Here is our target, a methylase-associated X1 domain-containing protein from Bacteroidales, or possibly one domain of it: MGNSIVSHTDVSMWPFVFSITEPIPMTFALYIYDNKNPAGGRPNLEYKFNIYVPGQKRGQYSSFDYTEGFPLMVSYSEDYDVYIIYDAEKHTNFKWCANIQSRLEFILDACGGNIATFVKKNNEVLIGITGRHLLEGIIKRLNT

And here is the 64-residue minibinder we start from: VRLTALDRKNGKPITEAQVDEAEEEARRSGSPAAIEKADDMRGTYYLQASEDAAYLALVLLRQQ

Predicted starting complex, target first:
Amino acid sequence: MGNSIVSHTDVSMWPFVFSITEPIPMTFALYIYDNKNPAGGRPNLEYKFNIYVPGQKRGQYSSFDYTEGFPLMVSYSEDYDVYIIYDAEKHTNFKWCANIQSRLEFILDACGGNIATFVKKNNEVLIGITGRHLLEGIIKRLNT
Amino acid sequence: VRLTALDRKNGKPITEAQVDEAEEEARRSGSPAAIEKADDMRGTYYLQASEDAAYLALVLLRQQ
Repeated sequence: MGNSIVSHTDVSMWPFVFSITEPIPMTFALYIYDNKNPAGGRPNLEYKFNIYVPGQKRGQYSSFDYTEGFPLMVSYSEDYDVYIIYDAEKHTNFKWCANIQSRLEFILDACGGNIATFVKKNNEVLIGITGRHLLEGIIKRLNT
Repeated sequence: VRLTALDRKNGKPITEAQVDEAEEEARRSGSPAAIEKADDMRGTYYLQASEDAAYLALVLLRQQ
């Protein structure tokens, strides 16, 4: 089994850049967020995270920086070891702490050990996987 | 114990409880300074969590 990562930036850098050689040589720009079930929310069937970038203030709009590699917009649900890979092209010029939601049903579907997919009404395709399938999910994002 | 980003001033990570307290004080007071402090703390906390999640992702990818 090969080591997929050949290089990466410090994880404190924004974006978090890494490169692989297998299955193809490629560089990714990782924008990853902590996905939480919101306190007091009803139904408790949704998870959310807030988009943010270093230095962004209330009232400011911002965008991801795509110059370093293929953009991966990802949420991580620690409770389930589930990564959701979003379509970064659908998320531009966002407000401070813009809210991104996902369904617990989709997270649980990803827990089943297969790559889960869901097509939102805006045609954004979500890819859900567990951590041991993370590379496979990233490659699927490339082909989606 | 989960690692989080360090508090810049004291070298200790900001906890979500500390952010929650600052946000509650901002709501109670309505002070622009308290609101800005709470917003800065919220952003710092989110970036800490992103760093932790990125580190885990890189560890996992090295195993694949």

The binder lays its second helix across a site built from the target's strands, loops and a short helical stretch. Early in that helix, it meets the target's Arg58, Trp96 and Tyr52. The middle crosses the target's Ile32, Tyr76 and Phe16, and the end reaches a hydrophobic patch formed by Ile5, Phe18, Leu134, Leu135 and Ile138.

Every structure and outcome here comes from computation, and none has been tested at the bench. Each variant carries swaps in the binder and is compared with the best design so far, the parent.

## Positions 46 and 53

The interaction between the target and the Tyr46→Asn/Ala53→Leu variant is predicted to benefit. Ala53 touches the target's Ile32 and Tyr76, and the longer leucine also reaches Tyr33 and Asp34, plausibly filling spare room. Asn46 gives up the tyrosine's contacts with the target's Asn50 and Cys97, but stays against Tyr52 and gains a backbone hydrogen bond to it. We can't divide the credit, and both swaps go into the new parent.

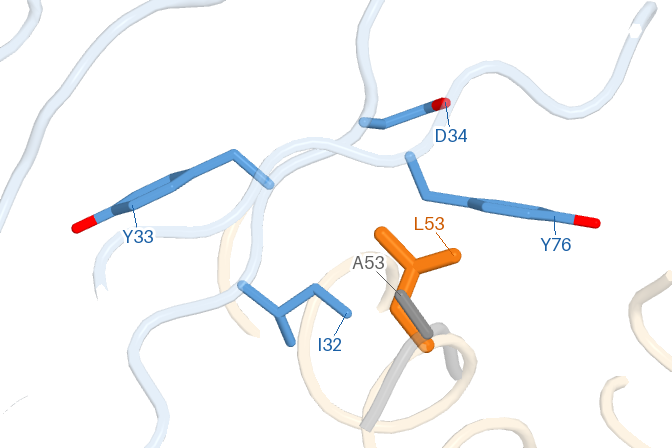
Ala53→Leu beside the target's Ile32, Tyr33, Asp34 and Tyr76, with the old side chain gray, the new one orange and target residues blue. Dashes in these pictures mark polar contacts in a single prediction; the text goes by what most predictions agree on, which may be fewer bonds.

## Positions 42 and 51

The Arg42→Asn/Glu51→Asn variant is predicted to associate far less readily than the parent. Arg42 lies against the target's Trp96, and Glu51 against its Val11 and Ser12. The asparagines only graze the target, and the binder shifts. They may simply be too short, and we keep the parent.

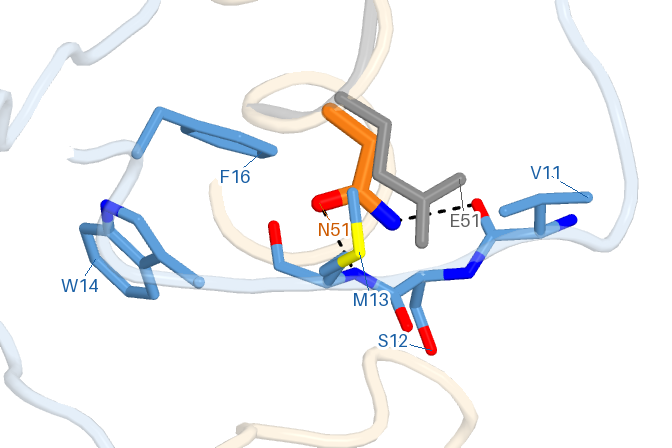
Glu51→Asn near the target's Val11, Ser12 and Trp14.

## Positions 50 and 64

With Ser50→Asn/Gln64→Met, we get a loss in predicted affinity. Asn50 keeps the serine's hydrogen bond to the backbone of the target's Ile32, but trades one to Tyr52 for one to Trp14. Gln64, the binder's last residue, hydrogen-bonds to the target's backbone at Gly131, Arg132, Leu134 and Leu135. Methionine nestles nearby but has no amide to make those bonds, a likely cost. Neither swap is kept.

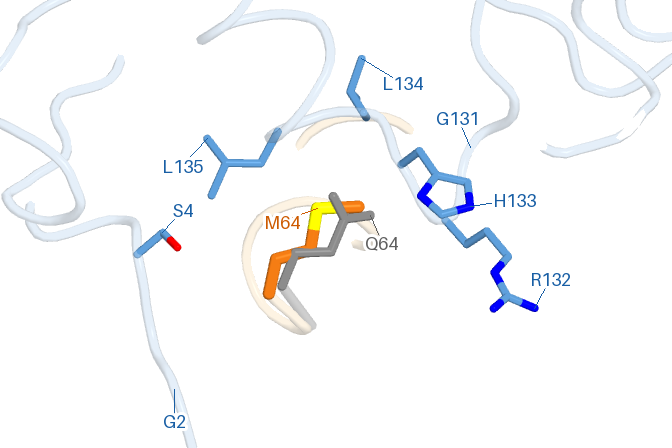
Gln64→Met beside the target's stretch from Gly131 to Leu135.

## Positions 45, 54 and 61

The modelled interaction of the Tyr45→Thr/Ala54→Ile/Leu61→Tyr variant suffers badly. In the parent, Tyr45 hydrogen-bonds to the target's Lys36, Ala54 sits against its Val11 and Phe16, and Leu61 occupies the hydrophobic patch. The larger side chains could crowd the site, but the variant cannot be placed reliably, so we have no new contacts to test that idea. The parent stays.

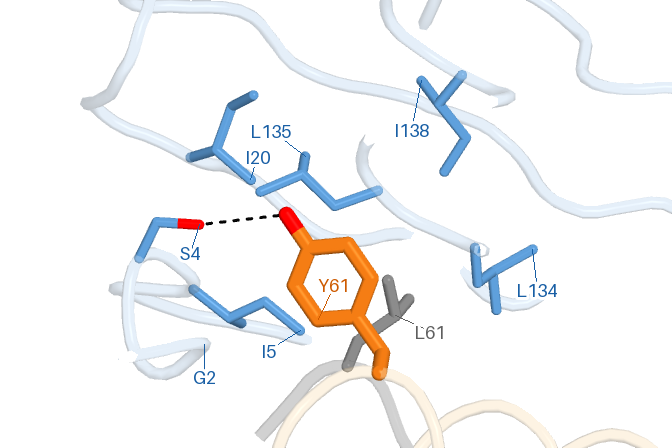
Leu61→Tyr with the target's Ile5, Leu134, Leu135 and Ile138.

## Positions 39, 46 and 53

We expect Asp39→Ile/Asn46→Tyr/Leu53→Lys to associate much less readily than the parent. Ile39 still touches the target's Arg58 but cannot form the aspartate's salt bridge. Lys53 loses the target's Tyr33 and brings a charge near Ile32 and Tyr76. The restored Tyr46 regains its hydrogen bond to the target's Asn50, yet the lost bridge and the new charge may outweigh that. We drop all three.

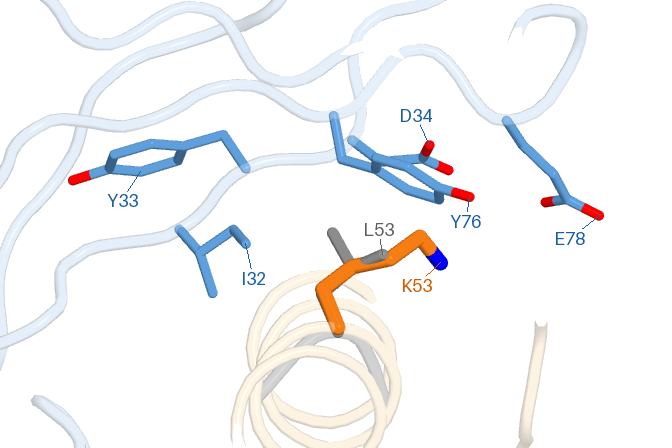
Leu53→Lys among the target's Ile32, Tyr33, Asp34 and Tyr76.

## Positions 43, 47 and 62

Variant Gly43→Ile/Leu47→Asn/Arg62→Gln brings a gain in predicted affinity. Gly43 has no lasting contact, whereas isoleucine rests on the target's Trp96. Replacing glycine also tends to steady a helix. Position 47 only brushes the target's Trp14, before and after. Gln62 gives up the arginine's hydrogen bond to the target's His8, keeps Asn3 and adds Ile5. Ile43 is an appealing explanation, though it isn't tested alone, and all three swaps carry forward.

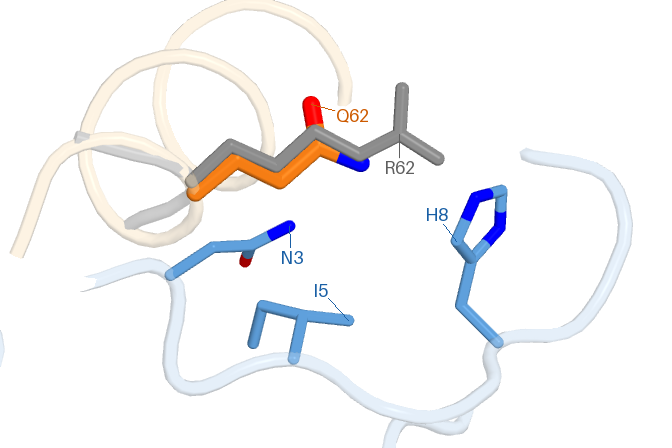
Arg62→Gln near the target's Asn3, Ile5 and His8.

## Positions 51, 53 and 61

For Glu51→Gln/Leu53→Tyr/Leu61→Phe, the computed interaction suffers severely. Gln51 stays by the target's Ser12. Tyr53 loses the target's Tyr33 but reaches Glu78 and hydrogen-bonds to Asp34, while Phe61 touches the same patch as leucine. These local contacts hardly explain the result. Elsewhere, however, the binder's Arg42 leaves Trp96 and its Asn46 loses the bond to Tyr52, so the rings may disturb how the helix sits. The parent stands.

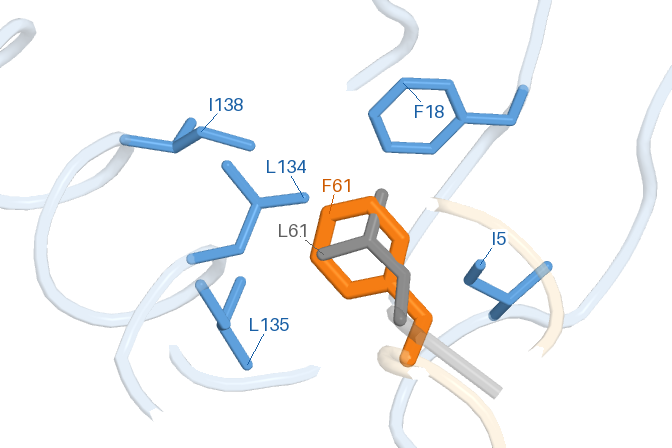
Leu61→Phe against the target's Ile5, Phe18, Leu134, Leu135 and Ile138.

## Positions 51 and 56

The Glu51→Gln/Leu56→Val variant is predicted to associate more readily than the parent. The now neutral side chain at 51 moves from the target's Ser12 to its Phe16, where an amide may be easier to bury than a charge. Val56 lets go of the target's Tyr76 and only skims Tyr83. This pair becomes part of the parent. Since Gln51 works well here, the aromatic swaps look the likelier trouble in the previous variant.

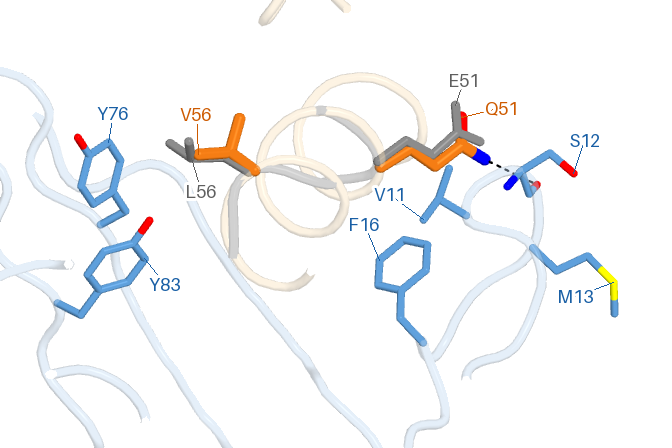
Glu51→Gln and Leu56→Val with the target's Ser12, Phe16, Tyr76 and Tyr83.

## Positions 4 and 55

Thr4→Ser/Tyr55→Leu leaves predicted affinity about level. Position 4, in a binder loop, has no steady hold on the target with either residue. Leu55 touches the target's Val11 just as tyrosine does, suggesting that this contact needs no ring. We stay with the parent.

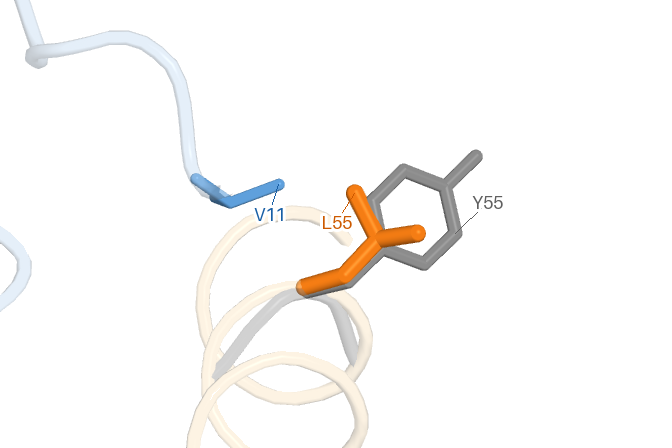
Tyr55→Leu next to the target's Val11.

## Positions 42 and 53

The interaction with the Arg42→Met/Leu53→Ile variant is predicted to suffer. Methionine loses the arginine's contact with the target's Trp96, perhaps because a flat, positive guanidinium suits that ring better. Isoleucine, branching closer to the backbone than leucine, misses the target's Tyr33. The binder shifts, and its Asn46 and Ser50 lose their hydrogen bonds to Tyr52. Neither swap is retained.

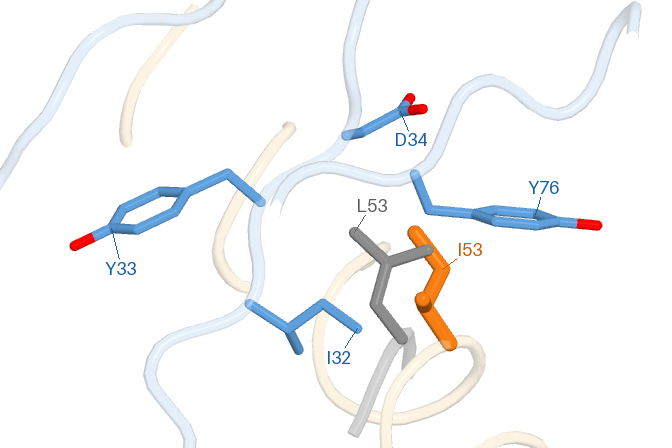
Leu53→Ile beside the target's Ile32, Tyr33, Asp34 and Tyr76.

## Positions 53, 61 and 64

In the model, Leu53→Ile/Leu61→Met/Gln64→Trp associates far less readily than the parent. Ile53 again misses the target's Tyr33, and Met61 loses its Leu135 and Ile138. Trp64 makes only glancing contact, without the glutamine's hydrogen bonds. The binder's tip thus loses both nonpolar and polar contacts, which probably adds to any cost of Ile53. We keep the parent.

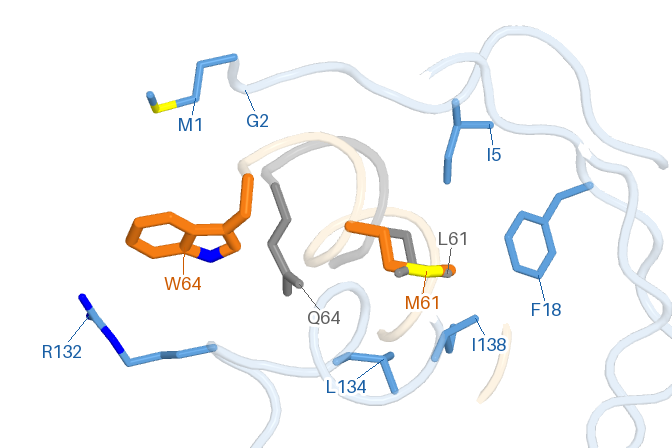
Gln64→Trp and Leu61→Met near the target's Ile5, Phe18, Arg132, Leu134 and Ile138.

## Positions 54 and 60

Variant Ala54→Leu/Leu60→Ala shows a drop in predicted affinity. Leu54 extends beyond the target's Phe16 to Trp14, Leu30 and Ile32, while Ala60 keeps Gly131 but loses Tyr83. The binder's Leu61 also parts from Ile138, and its Gln64 loses the bond to Leu134. Extra bulk at 54 may lift the helix, or trimming 60 may remove support. Both swaps are set aside.

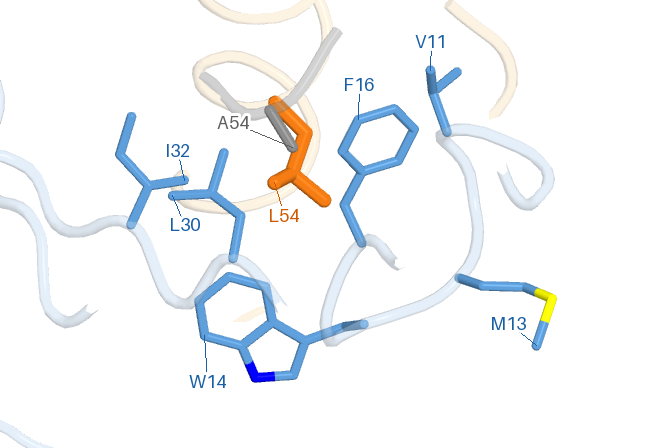
Ala54→Leu among the target's Trp14, Phe16, Leu30 and Ile32.

## Positions 49 and 55

The predicted interaction is essentially unaffected by Ala49→Val/Tyr55→Leu. Ala49 has no persistent contact in this parent, and valine only just reaches the target's Asp34. Leu55 again preserves the contact with the target's Val11. Little changes at the interface, and the parent remains.

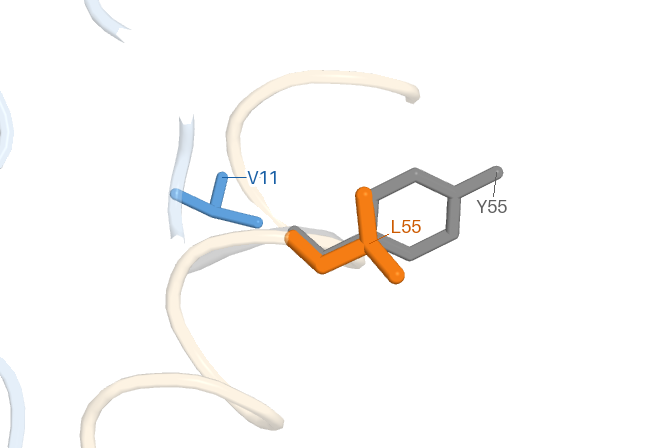
Tyr55→Leu alongside the target's Val11.

## Positions 39, 56 and 58

The Asp39→Leu/Val56→Ala/Leu58→Asn variant is expected to associate much less readily than the parent. Leu39 loses the salt bridge to the target's Arg58, and Asn58 abandons the leucine's place against the target's His8 and Phe18. The binder adopts a different pose, with Ala56 now against the target's Val11 and Phe16. Losing widely spaced anchors could explain that move, and we carry none of this forward.

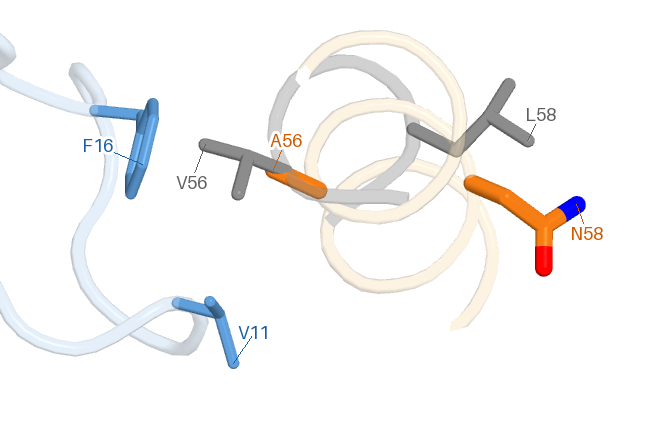
Leu58→Asn and Val56→Ala with the target's Val11 and Phe16, the old binder overlaid on the new pose.

## Positions 58 and 64

Leu58→Pro/Gln64→Asn gives a large loss in predicted affinity. Pro58 drops the contacts with the target's His8 and Phe18, and proline tends to disrupt a helix. Asn64 has an amide but a shorter reach, and it lies by the target's Asn3 without the glutamine's hydrogen bonds. The binder shifts, and its Ser50 loses the bond to Ile32. The parent stays.

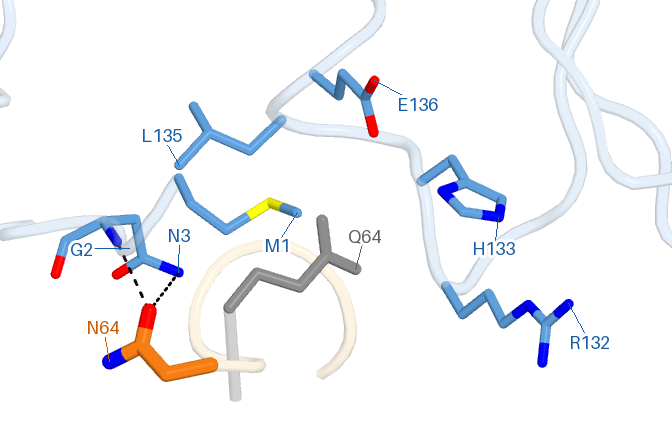
Gln64→Asn with the target's Asn3, Arg132 and Leu135.

## Positions 40 and 55

The modelled interaction with the Asp40→Asn/Tyr55→Leu variant is about unchanged. Asp40 forms a salt bridge with the target's Lys57 in the starting design, but in this parent it has no steady contact, and neither does asparagine. Leu55 once more touches the target's Val11. We keep the parent.

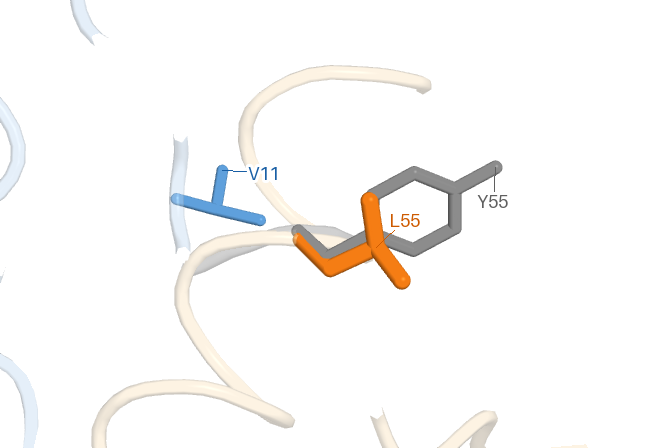
Tyr55→Leu by the target's Val11.

## What the target wants

The best design overall carries Gly43→Ile/Tyr46→Asn/Leu47→Asn/Glu51→Gln/Ala53→Leu/Leu56→Val/Arg62→Gln. It is predicted to bind far better than the start, with a confidently modelled interface.

Here is its sequence: VRLTALDRKNGKPITEAQVDEAEEEARRSGSPAAIEKADDMRITYNNQASQDLAYVALVLLQQQ

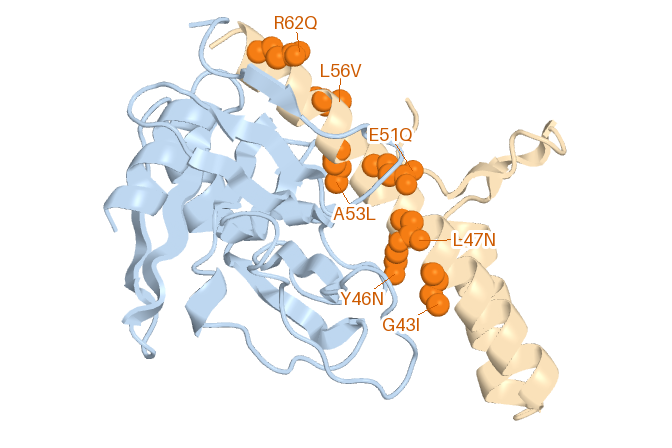
The whole final complex, with the target pale blue, the binder pale orange and side chains that differ from the start as orange spheres.

Because the swaps come in groups, our lessons about single positions are inferences. The predictions favor a helix held along its length. Near its beginning, they favor Asp39 paired with the target's Arg58, and Arg42 and a nonpolar Ile43 against the target's Trp96.

In the middle, they favor small polar residues, with the binder's Asn46 and Ser50 hydrogen-bonded to the target's Tyr52, and Ser50 also to the Ile32 backbone. A neutral Gln51 and a small Ala54 sit by the target's Phe16. Leucine suits position 53, where it alone of the residues tried reaches the target's Tyr33 as well as Ile32 and Tyr76.

At the far end, they favor leucines at 58, 60 and 61, the last seated in the hydrophobic patch, and Gln64 bonded to the target's backbone between Gly131 and Leu135. Positions 4, 40, 49 and 55 tolerate the modest changes tried.

The predictions argue against removing the charges at 39 and 42, enlarging 54, placing aromatic rings at 53 or 61, putting asparagine or proline at 58, and replacing Gln64. Touching more of this target does not by itself improve predicted binding, and the favored side chains are those that fit while leaving the other anchors in place.